# Reading a Nanobody Interface, Edit by Edit: An Integrase DNA-Binding Domain Protein

The target is an integrase DNA-binding domain-containing protein from Pseudomonadota.

Target sequence: MPLSDIACKRAKPKDKPYRLSDGDGLYLRVQTNGSKLWQLRYLYLDKENILSFGQYPLVSLLGARGKRDEAKKLLIAGIDPAARRKQEKITAITEARGACAA

Starting binder, a nanobody, with both chains numbered sequentially: QVQLQESGGGLVQAGGSLRLSCAASGSISNVYSEGWYRQAPGKLRELVAAILGGSFILYADSVKGRFTISRDNAKNTVYLQMNSLKAEDTAVYYCNARIVRSGRIDAYWGQGTQVTVSS

The two are predicted to dock like this:
């Protein structure tokens, strides 16, 4: 069953962390301290990976679904979303350093 | 080599239906993904629907509930059933397949088929 915003808001911490599924690999992980973290679990070339999308409610259910859909488009195109995020981080660092005088 | 041949495009009135077919021929093993993209004049090619083999199906938000992608393994054919068509669905539709080959993912594209939805 897909999540509702009410289910996300009302999820309470338990003795151990647990996950609530929205389907298609998107989960809301509820930590023991009550924080709620968006995670995408996916396969890339038969290897399981996890990609974090941030905390509920700063990242809404709709927002997390959007991030999942963008990741799925990358997967369809043969691109590992985690590798793309890492490359974007490297590119940002290189551009900051490249702002030095030529 | 993989060759993709699309069929089923044409002119249809708004609210109507079409079924696109993409028949694949050649050396087809280790299929990674199969899908449909579309491109309207002056716009970038966008994903419409795709199957990531053994994992999931993805639809563009604009077509969810109206379009259905499916595969006939016996015929090596991927279908796109398009219902409740709208003028905004007018585009050239391209079939795509991605194959894992020698540690690479190689993409193959069909020639495109025109879909025109009149109001």
């Amino acid at each position: 069953m897909p999540l509702s915003d009410i289910a996300c808001k009302r999820a309470k911490p338990k003795d151990k962390p647990y996950r609530l599924s929205d389907g298609d690999g998107l989960y809301l992980r509820v930590q023991t301290n009550g924080s709620k973290l968006w995670q995408l679990r996916y396969l890339y070339l038969d290897k399981e990976n996890i990609l974090s999308f941030g905390q509920y409610p700063l990242v809404s259910l709709l927002g997390a679904r959007g991030k999942r859909d963008e990741a799925k488009k990358l997967l369809i195109a043969g691109i590992d979303p985690a590798a793309r995020r890492k490359q974007e981080k490297i590119t940002a660092i290189t551009e900051a350093r490249g702002a030095c005088a030529a | 080599q993989v060759q993709l041949q699309e069929s089923g495009g044409g002119l249809v009135q708004a609210g109507g239906s079409l079924r696109l077919s993409c028949a694949a021929s050649g050396s087809i093993s280790n299929v990674y993904s199969e899908g449909w993209y579309r491109q309207a004049p002056g716009k970038l090619r966008e994903l419409v629907a795709a199957i990531l083999g053994g994992s999931f199906i993805l639809y563009a938000d604009s077509v969810k509930g109206r379009f259905t992608i499916s595969r006939d393994n016996a015929k090596n054919t991927v279908y796109l059933q398009m219902n409740s068509l709208k003028a905004e669905d007018t585009a050239v539709y391209y079939c795509n397949a991605r194959i894992v080959r020698s540690g690479r993912i190689d993409a193959y594209w069909g020639q495109g088929t025109q879909v025109t939805v009149s109001s």

Every structure and every binding outcome below is a computational estimate; none has been measured in the laboratory.

## 1. Round 1: I57L/L58V

Carrying I57L/L58V, the binder forms an interaction with the target that is predicted to be weaker than the baseline's. Both residues sit in CDR2. In the baseline, the binder's L58 lies against the target's helix residues K72 and K73, while I57 has no steady contact. The edited binder has no reliable predicted placement, so its new contacts can't be read. One plausible reason is that the smaller valine covers less of the lysines' carbon chains, though the paired edit leaves this unproven. The starting design remains the baseline.

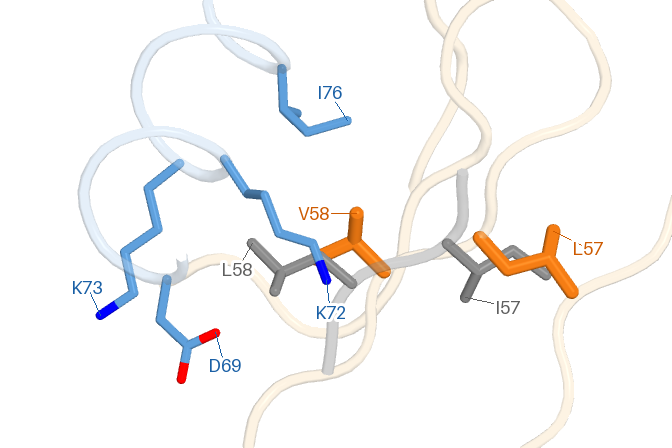
Close-up of I57L/L58V near the target's D69, K72, K73 and I76, with the old side chains gray, the new ones orange and the target's residues blue. Only one of the repeated predictions is pictured each time, with dashes for its possible hydrogen bonds; some don't hold up in repeat predictions, and the text doesn't count them.

## 2. Round 2: Y32K/S33L

With Y32K/S33L, the binder is predicted to hold the target far less firmly. These are neighbors in CDR1. The baseline's Y32 side chain hydrogen-bonds to the backbone of the target's L75 and packs against L75 and G78; its S33 side chain hydrogen-bonds to the backbone of I76. After the edit, the prediction finds no dependable arrangement. Leucine can't replace serine's side-chain hydrogen bond, which may contribute, but the share of each edit is unknown. The baseline stays.

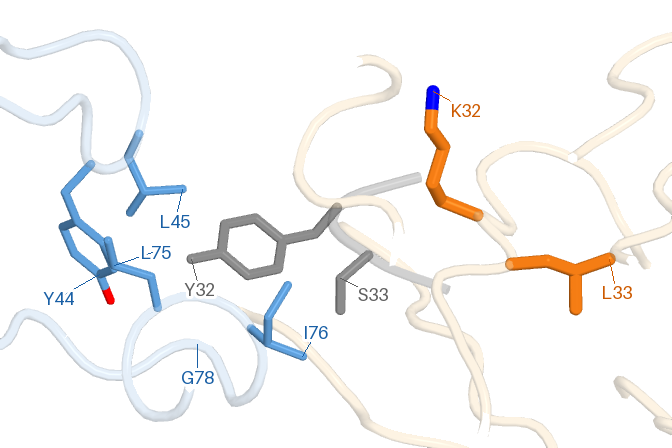
Close-up of Y32K/S33L laid onto the earlier design's pose, with the target's Y44, L45, L75, I76 and G78.

## 3. Round 3: L58I/I105K

When L58I/I105K is introduced, the complex with the target is predicted to be far weaker. L58, in CDR2, covers the target's K72 and K73. I105, in CDR3, packs against L45 and G78 in the target's loops. Once edited, the complex has no trustworthy modelled geometry. Placing a charged lysine where a greasy isoleucine met L45 is a likely cost, although L58I changes at the same time. The baseline is unchanged.

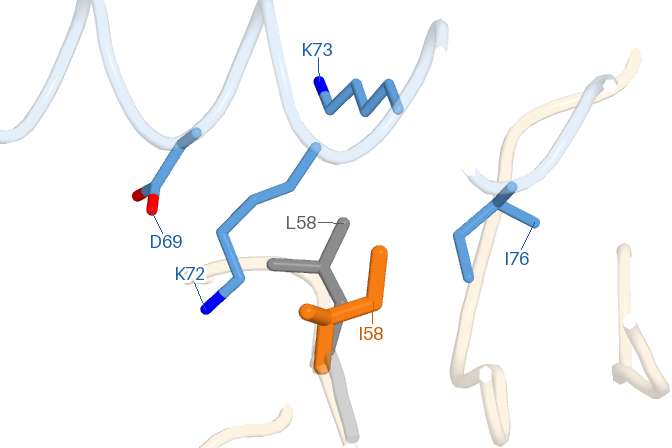
Close-up of L58I laid onto the earlier design's pose, with the target's D69, K72, K73 and I76.

## 4. Round 4: Y32Q/I57T

Swap in Y32Q/I57T and the binder ends up, by prediction, a stronger binder. In CDR1, Q32 keeps the side-chain hydrogen bond to the backbone of the target's L75 but gives up tyrosine's packing on L75 and G78. In CDR2, residue 57 lacks a steady contact both before and after. Nearby, the binder's L52 gains packing on K72 while L58 loses it. Glutamine's polar side chain suits an exposed backbone, but these contacts alone don't explain the gain. Both edits are carried forward, and this design becomes the baseline.

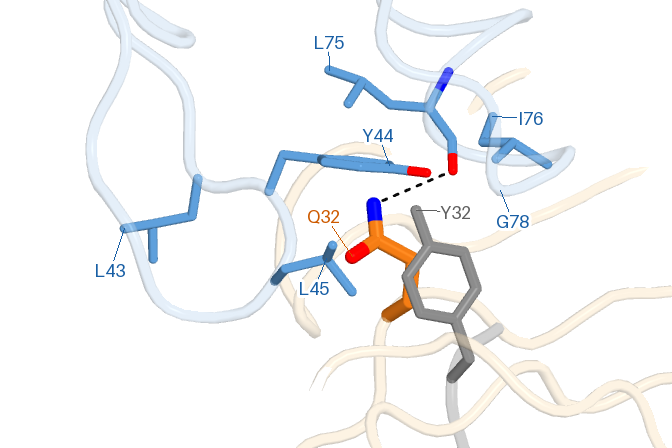
Close-up of Y32Q with the target's L43, Y44, L45, L75, I76 and G78.

## 5. Round 5: L52M/G103W

Annotation for L52M/G103W: probably a far worse binder. L52, in CDR2, packs against the target's K72, L75 and I76 in the baseline. G103, in CDR3, only grazes L45. The edited pair leaves the prediction without a settled binding position. Tryptophan is much bulkier than glycine and may crowd the loop, but L52M could also contribute, and nothing here separates them. The baseline from round 4 stays.

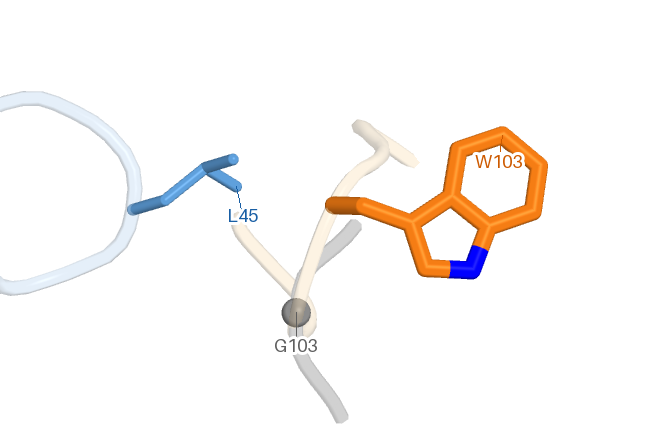
Close-up of G103W laid onto the earlier design's pose, with the target's L45.

## 6. Round 6: S33K/F56H

Carrying S33K/F56H, the binder forms an interaction with the target that is predicted to be far weaker than the baseline's. In CDR1, S33 hydrogen-bonds through its side chain to the backbone of the target's I76 and also packs on that residue. In CDR2, F56 packs against D24 and K72. No well-defined interface is predicted after the edit. Lysine is long and charged where a small serine fitted beside I76, a plausible source of trouble; the part played by F56H is unclear. The baseline stays.

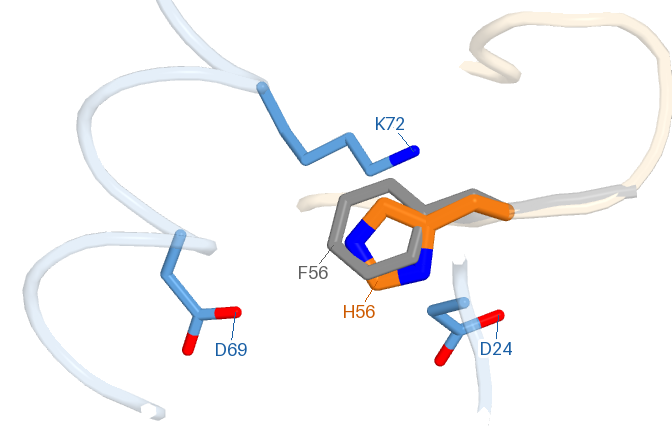
Close-up of F56H laid onto the earlier design's pose, with the target's D24, D69 and K72.

## 7. Round 7: L58I/V100I

With L58I/V100I, the binder is predicted to hold the target far less firmly. The baseline's L58, in CDR2, packs on the target's K73 and I76, and V100, in CDR3, packs on L45. The edited version can't be positioned with confidence. Both edits keep the side chains greasy, so polarity isn't the issue; a change in side-chain shape may be, at either site or both. Neither edit is kept.

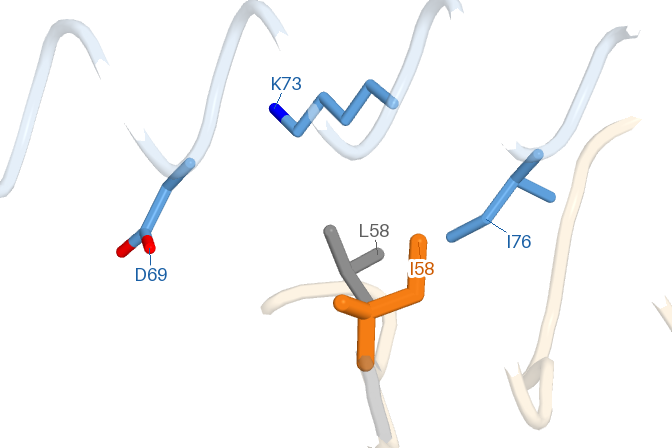
Close-up of L58I laid onto the earlier design's pose, with the target's D69, K73 and I76.

## 8. Round 8: L52A/L58F

When L52A/L58F is introduced, the complex with the target is predicted to be no different in strength. In CDR2, A52 keeps packing on the target's I76 but loses K72 and L75, while F58 still covers K73 and I76. The binder's Q32 also shifts: its side chain leaves the backbone of L75, hydrogen-bonds to the backbones of L43 and L45, and packs on Y44. Contacts lost by the small alanine may be offset by those gained elsewhere. With no predicted advantage, the edits are not carried forward.

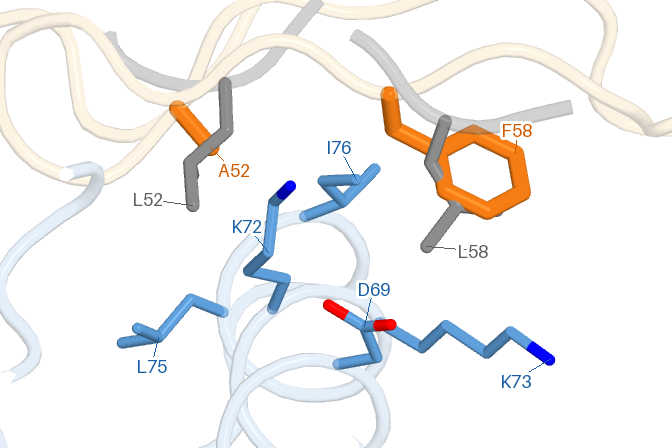
Close-up of L52A/L58F with the target's D69, K72, K73, L75 and I76.

## 9. Round 9: Q32L/S33A

Swap in Q32L/S33A and the binder ends up, by prediction, a far weaker binder. Both CDR1 side chains hydrogen-bond to target backbone in the baseline: Q32 to L75, and S33 to I76, where it also packs. The edited pair gives no clear predicted docking. Neither leucine nor alanine has a side chain that can hydrogen-bond, so losing that ability at both positions is a reasonable explanation. The baseline stays.

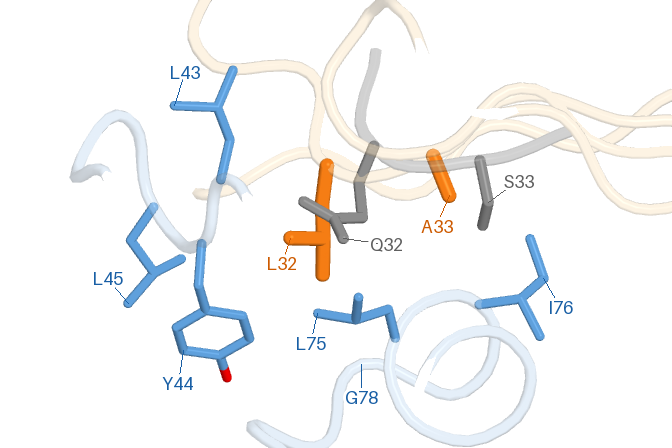
Close-up of Q32L/S33A with the target's L43, Y44, L45, L75, I76 and G78.

## 10. Round 10: S33A/A107S

Annotation for S33A/A107S: probably a far worse binder. This time the contacts are readable. In CDR1, A33 still packs on the target's I76, but serine's hydrogen bond to the I76 backbone is gone. Q32 also loses its bond to the L75 backbone, while V100 gains packing on D46. In CDR3, residue 107 has no steady contact before or after. The lost polar contacts in CDR1 fit the decline, though A107S isn't tested alone. The baseline is retained.

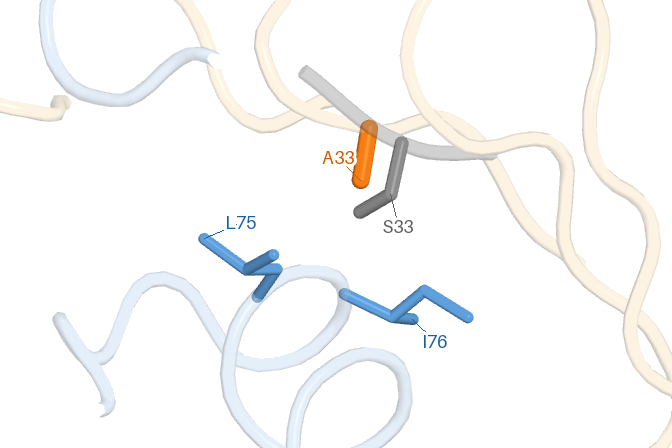
Close-up of S33A with the target's L75 and I76.

## 11. Round 11: N30R/F56S

Carrying N30R/F56S, the binder forms an interaction with the target that is predicted to be stronger than the baseline's. In CDR1, N30 hardly meets the target's D46; R30 packs on it and forms a salt bridge. In CDR2, F56 gives up its packing on D24 and K72, and S56 instead hydrogen-bonds to K72. The backbone of the binder's T57 also gains a hydrogen bond to K72, and L58 regains packing there. Pairing positive arginine with negative D46 is a likely help, but the edits arrive together and share the credit. Both carry forward into the new baseline.

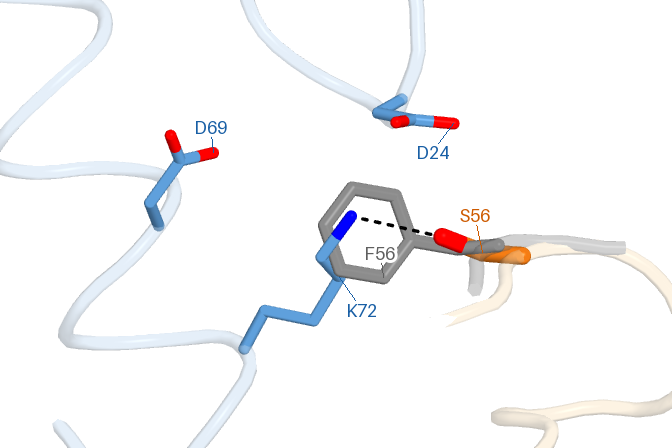
Close-up of F56S with the target's D24, D69 and K72.

## 12. Round 12: S33T/V100I

With S33T/V100I, the binder is predicted to hold the target less firmly. In CDR1, T33 still packs on the target's I76 but no longer hydrogen-bonds to its backbone, even though threonine keeps a hydroxyl. In CDR3, I100 packs on L45 and D46 just as V100 did. Q32 again moves from the L75 backbone to those of L43 and L45, and packs on Y44. Threonine's extra bulk may disturb the serine's fit, but V100I can't be ruled out. The round 11 baseline stays.

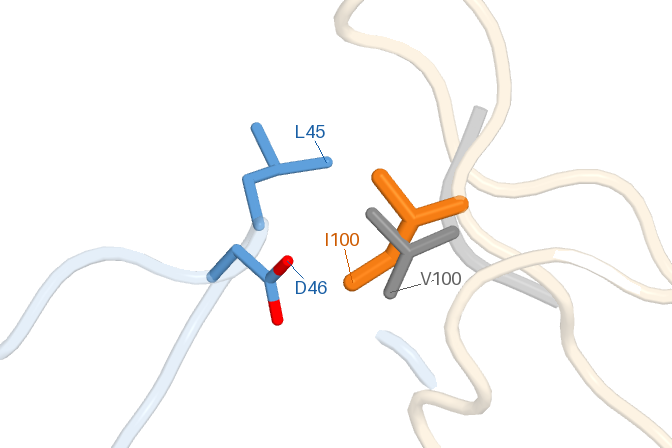
Close-up of V100I with the target's L45 and D46.

## 13. Round 13: G53V/L58F

When G53V/L58F is introduced, the complex with the target is predicted to be tighter. Both edits are in CDR2. G53 has no steady contact, whereas V53 packs on the target's L43. F58 keeps L58's packing on K73 and I76 but loses K72. Q32 moves to the backbones of L43 and L45 and packs on Y44, leaving the L75 backbone. The new greasy contact between V53 and L43 is a plausible contributor, though the edits aren't separated. Both are carried forward in the new baseline.

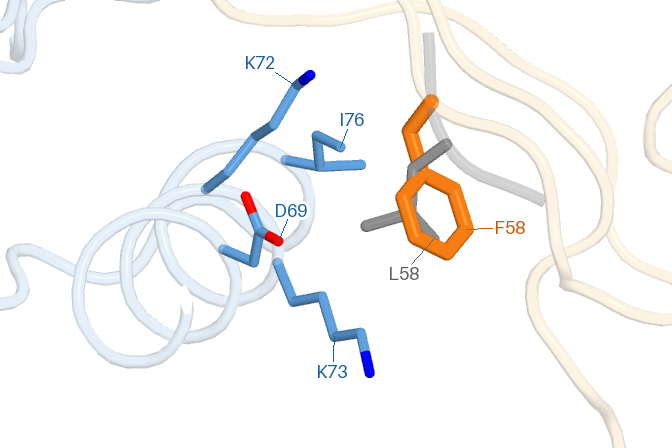
Close-up of L58F with the target's D69, K72, K73 and I76.

## 14. Round 14: Q32Y/V100I

Swap in Q32Y/V100I and the binder ends up, by prediction, a weaker binder. In CDR1, Y32 still packs on the target's Y44 and adds L75 and G78, but its side-chain hydrogen bond goes to the L75 backbone instead of those of L43 and L45. In CDR3, I100 keeps L45 and loses D46. Elsewhere, R30 stops packing on D46 and V53 leaves L43. The larger tyrosine may displace its neighbors, yet V100I could share the blame. The baseline stays.

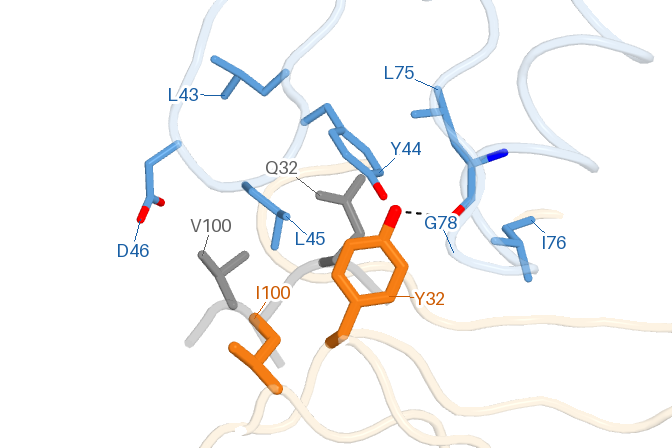
Close-up of Q32Y/V100I with the target's L43, Y44, L45, D46, L75, I76 and G78.

## 15. Round 15: R98K/G103N

Annotation for R98K/G103N: probably a neutral change. Both residues are in CDR3. The baseline's R98 side chain hydrogen-bonds to the backbones of the target's I76 and A77 and packs on A77. K98 keeps only the packing. Residue 103 just touches L45, as glycine or as asparagine. Lysine preserves the positive charge, but the contacts don't show why losing the hydrogen bonds costs so little. The baseline is unchanged.

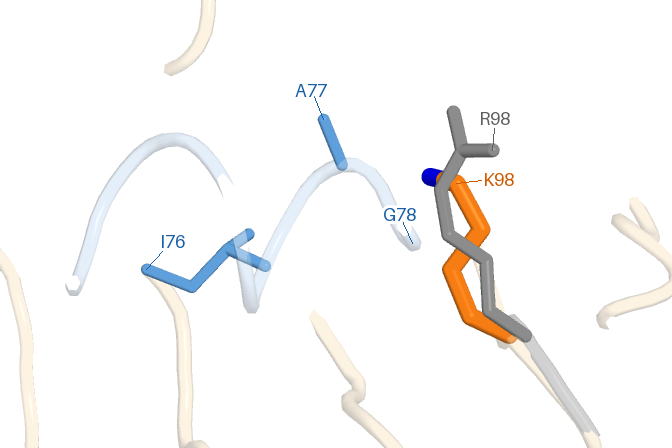
Close-up of R98K with the target's I76, A77 and G78.

## 16. Round 16: S33A/L52Y

Carrying S33A/L52Y, the binder forms an interaction with the target that is predicted to be far weaker than the baseline's. In CDR1, A33 keeps its packing on the target's I76 but loses the hydrogen bond to that residue's backbone. In CDR2, Y52 packs on K72 and I76, giving up L75, and the nearby S56 loses its hydrogen bond to K72. Removing serine's hydroxyl again fits the decline, with the bulkier tyrosine a possible second cause. Neither edit is kept.

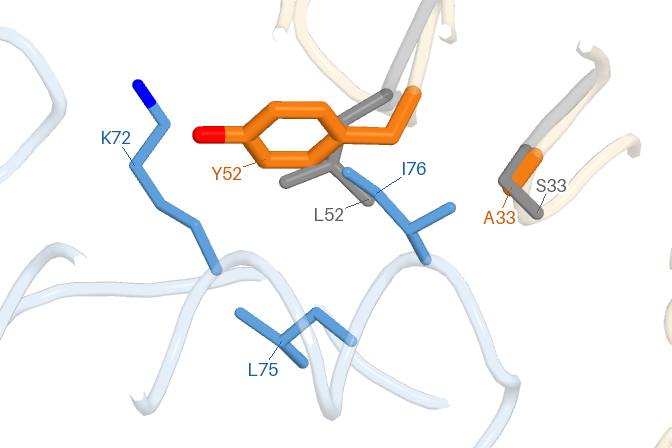
Close-up of S33A/L52Y with the target's K72, L75 and I76.

## 17. Round 17: R30P/L52I

With R30P/L52I, the binder is predicted to hold the target less firmly. In CDR1, P30 still packs on the target's D46 but has no charge with which to form the salt bridge. In CDR2, I52 packs on K72 and I76, whereas L52 reaches L75 and I76. The missing salt bridge is a likely factor, though L52I may also matter. The baseline from round 13 stands.

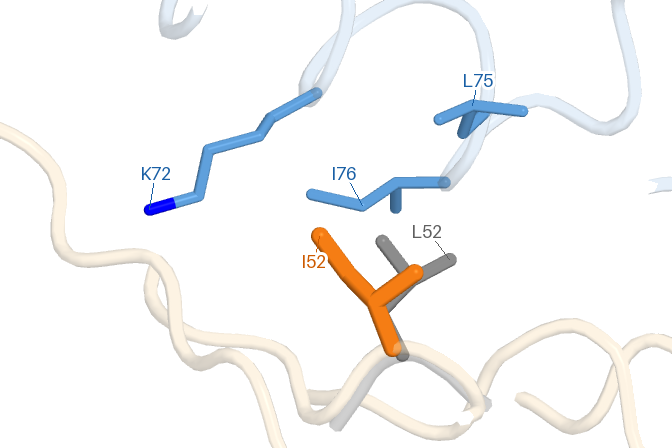
Close-up of L52I with the target's K72, L75 and I76.

## The final design

The best design overall is the one from round 13. It carries N30R, Y32Q, G53V, F56S, I57T and L58F, and is predicted to bind far more strongly than the starting design.

Final binder sequence: QVQLQESGGGLVQAGGSLRLSCAASGSISRVQSEGWYRQAPGKLRELVAAILVGSSTFYADSVKGRFTISRDNAKNTVYLQMNSLKAEDTAVYYCNARIVRSGRIDAYWGQGTQVTVSS

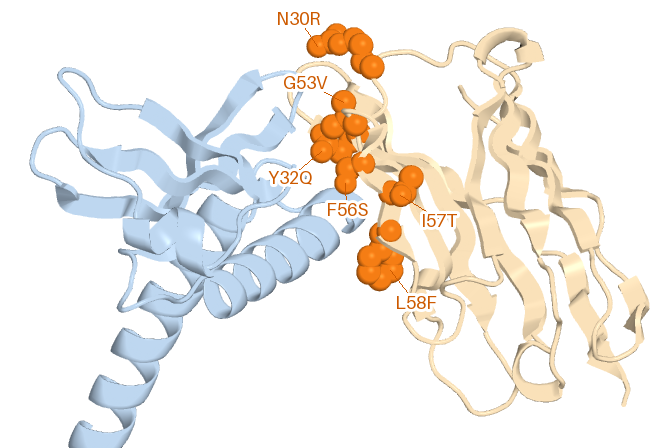
The whole final complex, with the target pale blue, the binder pale orange and the side chains that differ from the start shown as orange spheres.

## What this target wants from a binder

The predictions favor a binder that combines greasy packing with hydrogen bonds to exposed target backbone. In CDR1, they favor a small serine at position 33, meeting the I76 backbone; every replacement tried there falls in a weaker design, always alongside another edit. At position 32, glutamine looks the best supported: designs with lysine, leucine or a return to tyrosine all do worse than their baselines. Its switch from L75 to L43 and L45 is not enough by itself, since it appears in better, neutral and worse designs alike. At position 30, a positive arginine suits the target's acidic D46.

In CDR2, the predictions favor leucine at 52 and a large, greasy side chain at 58. Phenylalanine at 58 appears in one neutral and one improved design, while valine and isoleucine appear only in weaker ones. Valine at 53 can reach L43, and serine at 56 can hydrogen-bond to K72; each has support from a single improved pair. A50 also packs on I76, but it is never varied.

In CDR3, valine at 100 and isoleucine at 105 cover the greasy L45. Isoleucine at 100 appears only in weaker designs, and so does lysine at 105, always with a partner edit. At 98, arginine makes more contacts, but lysine seems tolerated.

The main things to avoid are charge against L45, loss of the serine at 33, and the assumption that similar greasy side chains are interchangeable. Because the edits come in pairs, most of these lessons remain inferences, and single-edit tests would sharpen them.